A binder at this site has to cover a stretch of leucine, isoleucine and phenylalanine side chains while accommodating the charged and polar groups around them. The target was a putative PIN-family toxin component of a toxin-antitoxin system from Cytophagales, and the binder was a helical minibinder of 64 residues. Nothing was assayed; all structures and effects on binding were computed predictions.

Target sequence: MSAKRAILDTNLWISFLISKNTLIETLLSTKKLQLVFSNELLDEFIEVAKRPKLKAYFTSNSVENLLRLFSEYAELIEVTSVINICRDYKDNFLLALAIDSQADFLVTGDNDLLVLKNIRDTEIISFAELIEKLKA

Starting binder: DDLDDADSSSFRRFRRRQSRQWRRLFERLFDFLLDQLGDKLSDEEARKLEEKTEQYLERRLERQ

Folding the sequences together gives this model.
Amino acid sequence: MSAKRAILDTNLWISFLISKNTLIETLLSTKKLQLVFSNELLDEFIEVAKRPKLKAYFTSNSVENLLRLFSEYAELIEVTSVINICRDYKDNFLLALAIDSQADFLVTGDNDLLVLKNIRDTEIISFAELIEKLKA
Amino acid sequence: DDLDDADSSSFRRFRRRQSRQWRRLFERLFDFLLDQLGDKLSDEEARKLEEKTEQYLERRLERQ
């Protein structure tokens, strides 16, 4: 009965602004997946989403859809761990979030994270791998 | 019903603090997204979006 809990990296959250993703919506609506979020992930999302090339994707529909997805499926985790493994600070906050949330998955396209395979009990996987793991 | 003795009120205080933190996070997201829409919404449309969003937030927080 329990959903798997996943951290989506910033680029995946940006993709929901750009277009509807029926695969993730199905996993969420059928209770197979729950999303893990944090203040630091929001900070990164805001920084990326401010880029001028993304301006055209802010419409009433895309904004309302993001607000709905967040309000219905996102869980907030307070991050207190300090991770100093990576040179890139954005990778360190995702790893810290994984540790403090005990999420099942950290979903990313970043090869610098994917090569780690896991951090503690969190598997680091691509979106395609997430879909493959949960469709069964 | 079966309330265990220990920490009903402590658990409720913890959950209320988590709900307030979640609300603050959600309001940051809302403010950012509304700002990115800029002048694309009339004042009335912006007010209606805010009211609908408050309803979603209140329902979520009451159900925790």

Each variant introduced swaps into the template, the best binder at that point.

## Variant 1

Predicted effect on affinity, Arg17→Leu: none. In the binder's first helix, Arg17 had only grazed target Glu78, and leucine found no lasting partner, so little seemed to be at stake. The starting design remained the template.

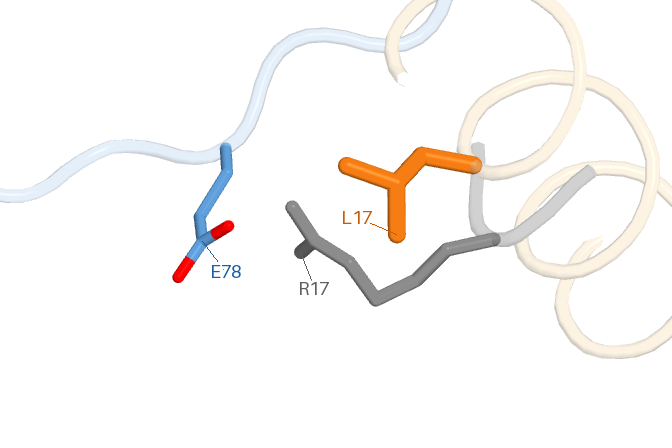
Arg17→Leu near target Glu78, with the old side chain gray, the new one orange and target residues blue. In every panel, a dashed line is a polar contact in that particular model; the text goes by what most predictions agree on, which may be fewer bonds.

## Variant 2

When Gln36→Leu/Leu37→Asp was modeled, the stability of the complex was essentially unaffected. Leu36 lay against target Lys55, Phe58 and Val63 but lacked the earlier backbone hydrogen bond to Lys55. Asp37 exchanged packing against target Phe58, Thr59 and Val63 for a hydrogen bond to Ser60. Gains and losses may have canceled, and neither swap was kept.

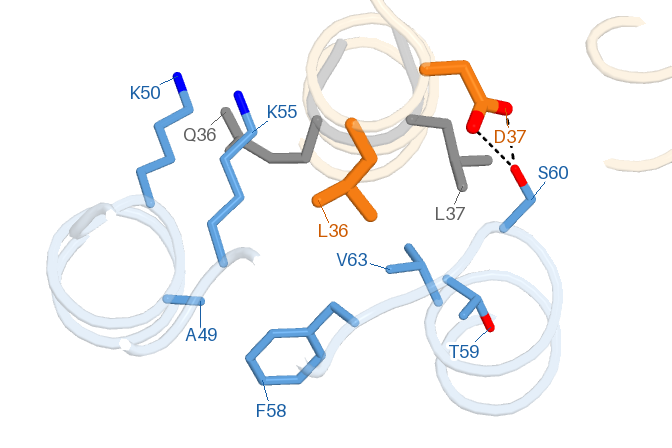
Gln36→Leu/Leu37→Asp with target Lys55, Phe58, Thr59, Ser60 and Val63.

## Variant 3

With Arg28→Gln/Leu41→Tyr, the binder was expected to bind much as before. Arg28 had formed a salt bridge with target Asp43 and a hydrogen bond to Asn39; glutamine instead hydrogen-bonded to Asp43 and reached Ile46. In the binder's loop, Tyr41 hydrogen-bonded to target Ser60, which leucine had only brushed. The pair was not adopted.

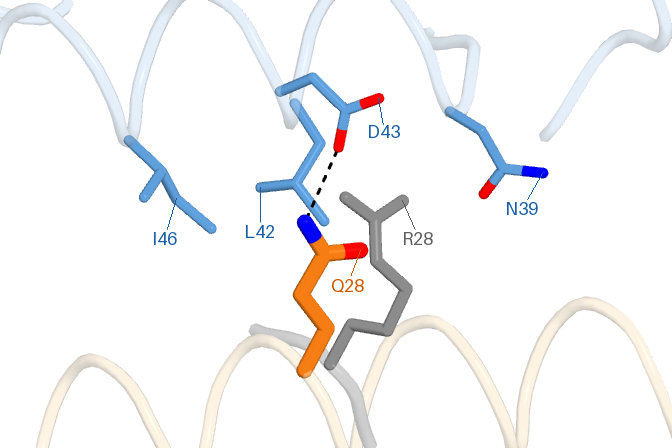
Arg28→Gln with target Asn39, Leu42, Asp43 and Ile46.

## Variant 4

Once Leu29→Ala/Phe30→Asp was introduced, the predicted interaction weakened sharply, and the template stood. Leu29 had rested against target Leu42, Phe45, Leu67 and Phe70, and binder Phe30 against that same Leu67. The variant could not be placed reliably on the target. Lost hydrophobic bulk, a charge beside a nonpolar surface, or both could have been responsible.

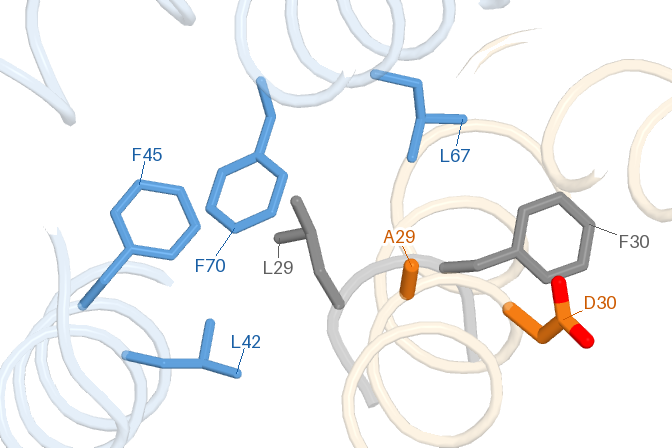
Leu29→Ala/Phe30→Asp laid onto the template's pose, with target Leu42, Phe45, Leu67 and Phe70.

## Variant 5

Predicted effect on affinity, Arg28→Gln: beneficial. Glutamine again traded the salt bridge with target Asp43 for a hydrogen bond, retaining contact with Leu42 and adding Ile46. A shorter, neutral side chain may have suited this boundary between polar and nonpolar surface. This became the template, and comparison with variant 3 suggested that Tyr41 had offset the benefit there.

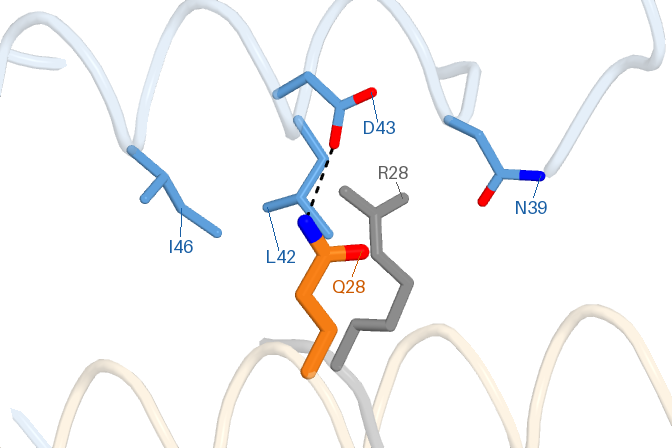
Arg28→Gln beside target Asn39, Leu42, Asp43 and Ile46.

## Variant 6

When Gln18→Arg/Tyr56→Asp was modeled, the complex was greatly destabilized. Binder position 18 lost only a faint contact with target Leu76. On the second helix, Tyr56 had engaged target Glu64, Leu67, Arg68 and Ser71, whereas aspartate gave up these contacts and sat near Glu72. Lost packing and charge repulsion were plausible causes, though neither swap was tested alone. Both were discarded.

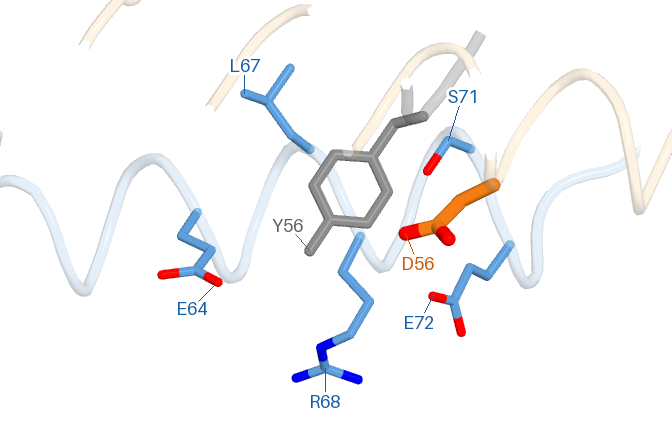
Tyr56→Asp with target Glu64, Leu67, Arg68, Ser71 and Glu72.

## Variant 7

With Phe32→Tyr/Asp35→Ser, the binder was predicted to bind far less avidly, and the template was retained. Phe32 had nestled among target Ile46, Ala49, Lys50 and Phe58, while Asp35 had scarcely reached target Lys55. No dependable binding geometry emerged, so a penalty for burying the tyrosine hydroxyl remained a conjecture.

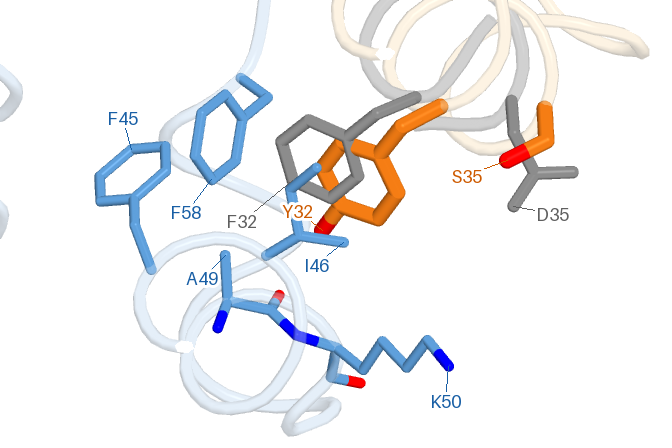
Phe32→Tyr/Asp35→Ser with target Ile46, Ala49, Lys50 and Phe58.

## Variant 8

Once Phe26→Tyr was introduced, the computed interaction weakened greatly. The ring still met target Leu67 and Ser71 and gained a hydrogen bond to the Leu67 backbone, but it lost Phe70. The new bond probably did not repay the lost aromatic packing and the cost of stripping water from the hydroxyl. The template kept Phe26.

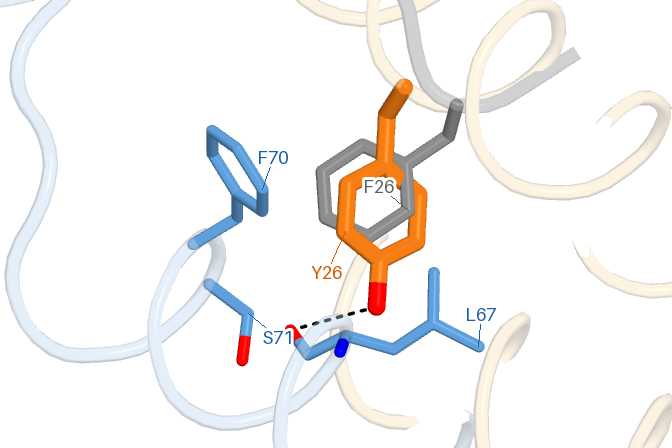
Phe26→Tyr with target Leu67, Phe70 and Ser71.

## Variant 9

Predicted effect on affinity, Gln21→Asn/Trp22→Phe: beneficial. Binder position 21 stayed marginal to the interface. Trp22 had lain along target Ala74, Glu75 and Leu76, whereas phenylalanine contacted Phe70, Ser71 and Leu76. Binder Leu29 also regained target Phe45. The smaller ring may have let the helix settle better, but the swaps were not separated. Both entered the template.

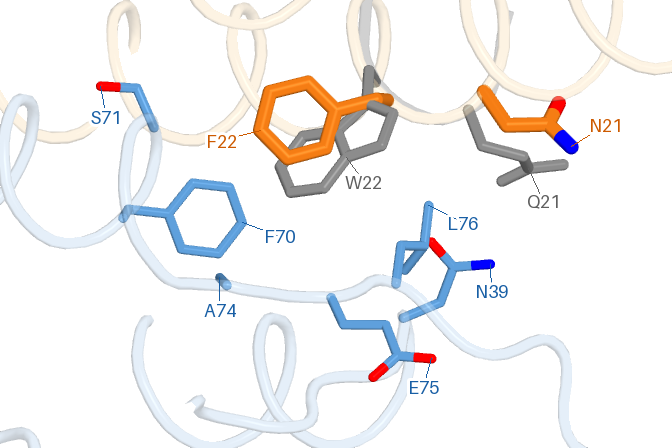
Gln21→Asn/Trp22→Phe with target Asn39, Phe70, Ser71, Ala74, Glu75 and Leu76.

## Variant 10

When Asn21→Phe/Phe32→Val was modeled, the complex was severely destabilized. Phe21 picked up packing against target Asn39, Leu76 and Glu78, and Val32 still touched target Ile46, Ala49 and Lys50. These contacts did not explain the decline, although valine may have filled the space less completely than a ring. The pair was dropped.

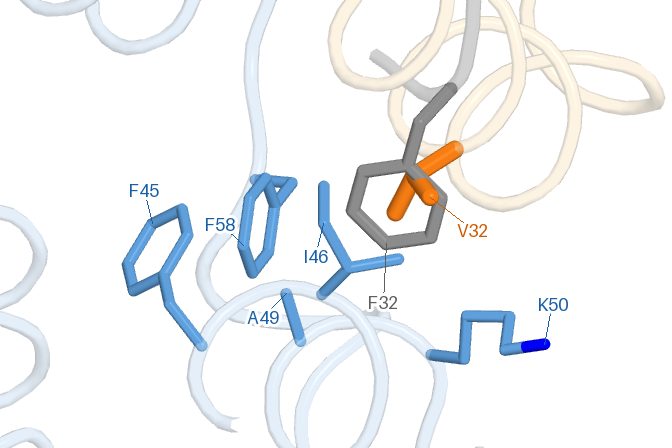
Phe32→Val with target Ile46, Ala49, Lys50 and Phe58.

## Variant 11

With Leu25→Phe/Tyr56→Leu, the binder was expected to bind more avidly, and both swaps joined the template. Phe25 kept target Leu42, Phe70 and Leu76 and exchanged Asn39 for Phe37. Position 56 left target Glu64 and Arg68, giving up a hydrogen bond, and settled against Leu67. Both changes matched nonpolar side chains with nonpolar partners, and either could have supplied the gain.

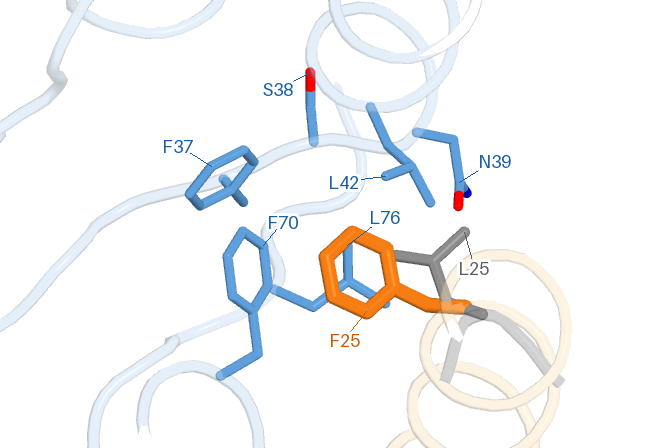
Leu25→Phe with target Phe37, Asn39, Leu42, Phe70 and Leu76.

## Variant 12

Once Arg17→Asp/Arg60→Tyr was introduced, the predicted interaction weakened. In this template Arg17 formed a salt bridge with target Glu78, which aspartate could not replace. Arg60 had hydrogen-bonded to the backbone of target Ser71 and Ala74, residues that tyrosine merely skimmed. Either loss could have mattered, and both arginines stayed.

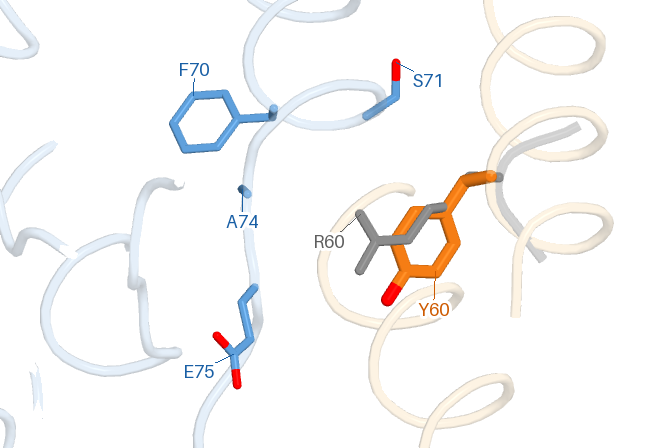
Arg60→Tyr with target Phe70, Ser71, Ala74 and Glu75.

## Variant 13

Effect on affinity, Leu37→Ile: none expected. Isoleucine preserved the contacts with target Thr59 and Val63 and added Phe58, while binder Lys40 lost its hydrogen bond to the backbone of target Lys55. The two isomers appeared interchangeable here, and the template was unchanged.

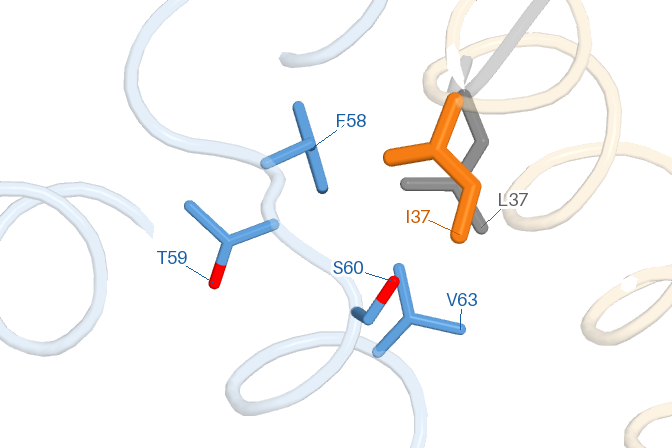
Leu37→Ile with target Phe58, Thr59, Ser60 and Val63.

## Variant 14

When Gln36→Tyr was modeled, the complex was strongly destabilized. Glutamine had touched only target Phe58; tyrosine added Ala49, Lys50 and Lys55, hydrogen-bonding to the backbone of Ala49 and Lys55. However, binder Phe32 lost target Phe58, so the bulky newcomer may have disturbed its neighbor's packing. Extra contacts were a poor guide here, and the swap was rejected.

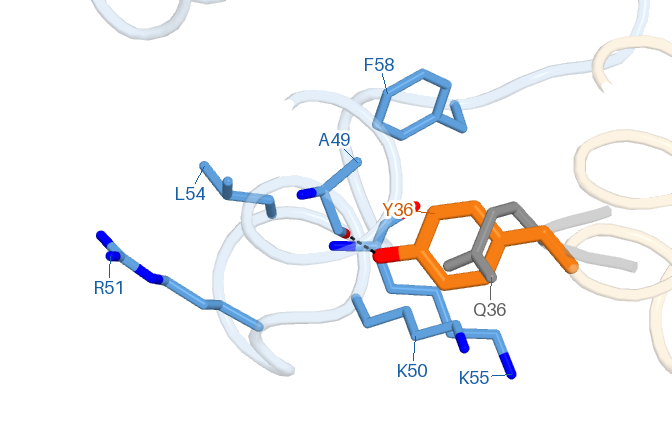
Gln36→Tyr with target Ala49, Lys50, Lys55 and Phe58.

## Variant 15

With Arg60→Phe, the binder was predicted to bind less avidly. Phenylalanine still leaned on target Ser71, but its side chain could not donate hydrogen bonds to the backbone there or at Ala74. The salt bridge from binder Arg17 to target Glu78 also disappeared. Together with variant 12, this suggested that an aromatic ring substituted poorly for arginine's long polar reach. Arg60 was retained.

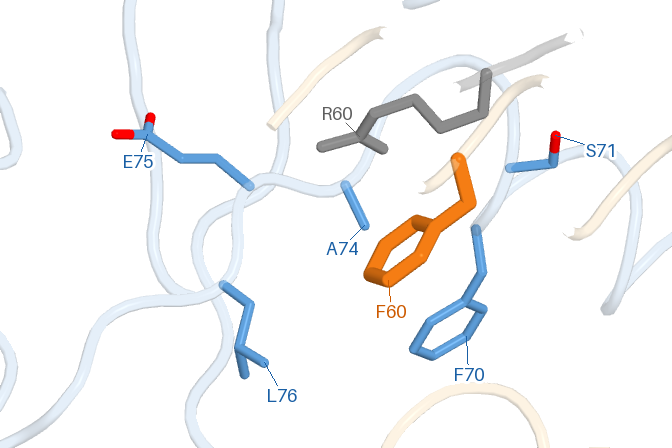
Arg60→Phe with target Phe70, Ser71, Ala74 and Leu76.

## Variant 16

Once Arg13→Ala was introduced, the computed interaction persisted essentially unaltered. Neither side chain made sustained contact with the target, consistent with a position outside the interface. The swap was not carried forward.

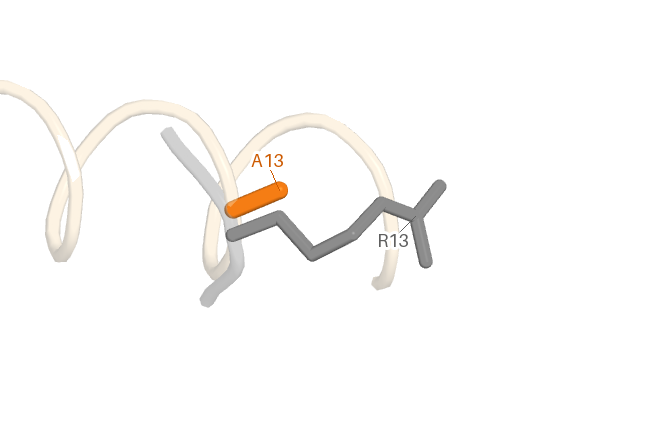
Arg13→Ala, with no target residue near enough to be drawn.

## Variant 17

Predicted effect on affinity, Lys52→Tyr: none. Lysine's salt bridge with target Glu64 gave way to ring packing against the same residue, and binder Leu49 gained target Val63. The salt bridge may have been worth little, or the new packing may have compensated. The template stood.

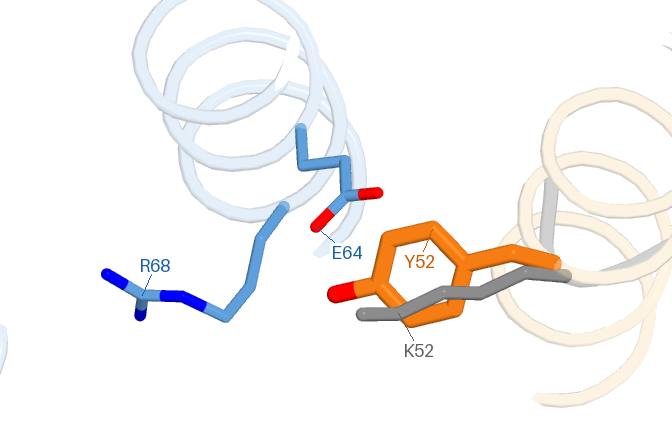
Lys52→Tyr with target Glu64 and Arg68.

## Final design

The best design was variant 11, carrying Gln21→Asn/Trp22→Phe/Leu25→Phe/Arg28→Gln/Tyr56→Leu. It was predicted to bind far better than the starting design, with a confidently modeled interface.

Final binder: DDLDDADSSSFRRFRRRQSRNFRRFFEQLFDFLLDQLGDKLSDEEARKLEEKTEQLLERRLERQ

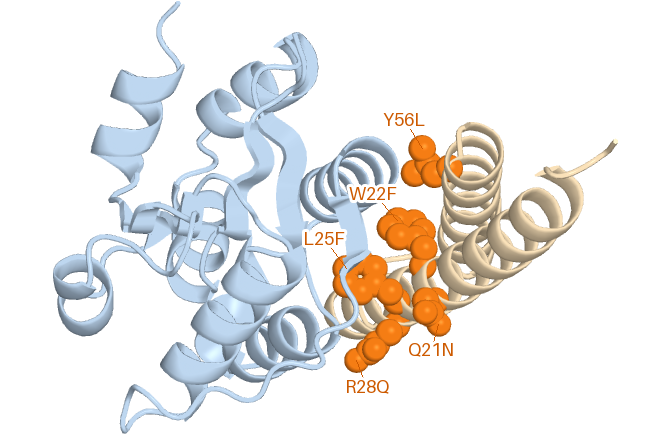
The whole final complex, with the target pale blue, the binder pale orange and side chains that differ from the start as orange spheres.

Overall, the predictions favored a hydrophobic face on the binder's first helix. Phe25, Phe26, Leu29 and Phe30 covered the target patch around Leu42, Leu67 and Phe70, and binder Phe32 and Leu33 extended that cover toward target Ile46 and Phe58. Glutamine was preferred to arginine at binder position 28, and arginine to an aromatic ring at 60, facing the target backbone. Phe22, Phe25 and Leu56 were favored as members of paired swaps, while positions 13, 37 and 52 tolerated the replacements tried.

The clearest changes to avoid were tyrosine at binder position 26 or 36, despite the hydrogen bonds it added. Paired swaps also argued, less directly, against shrinking Leu29, replacing Phe32 with a smaller or more polar residue, and placing aspartate at 30 or 56.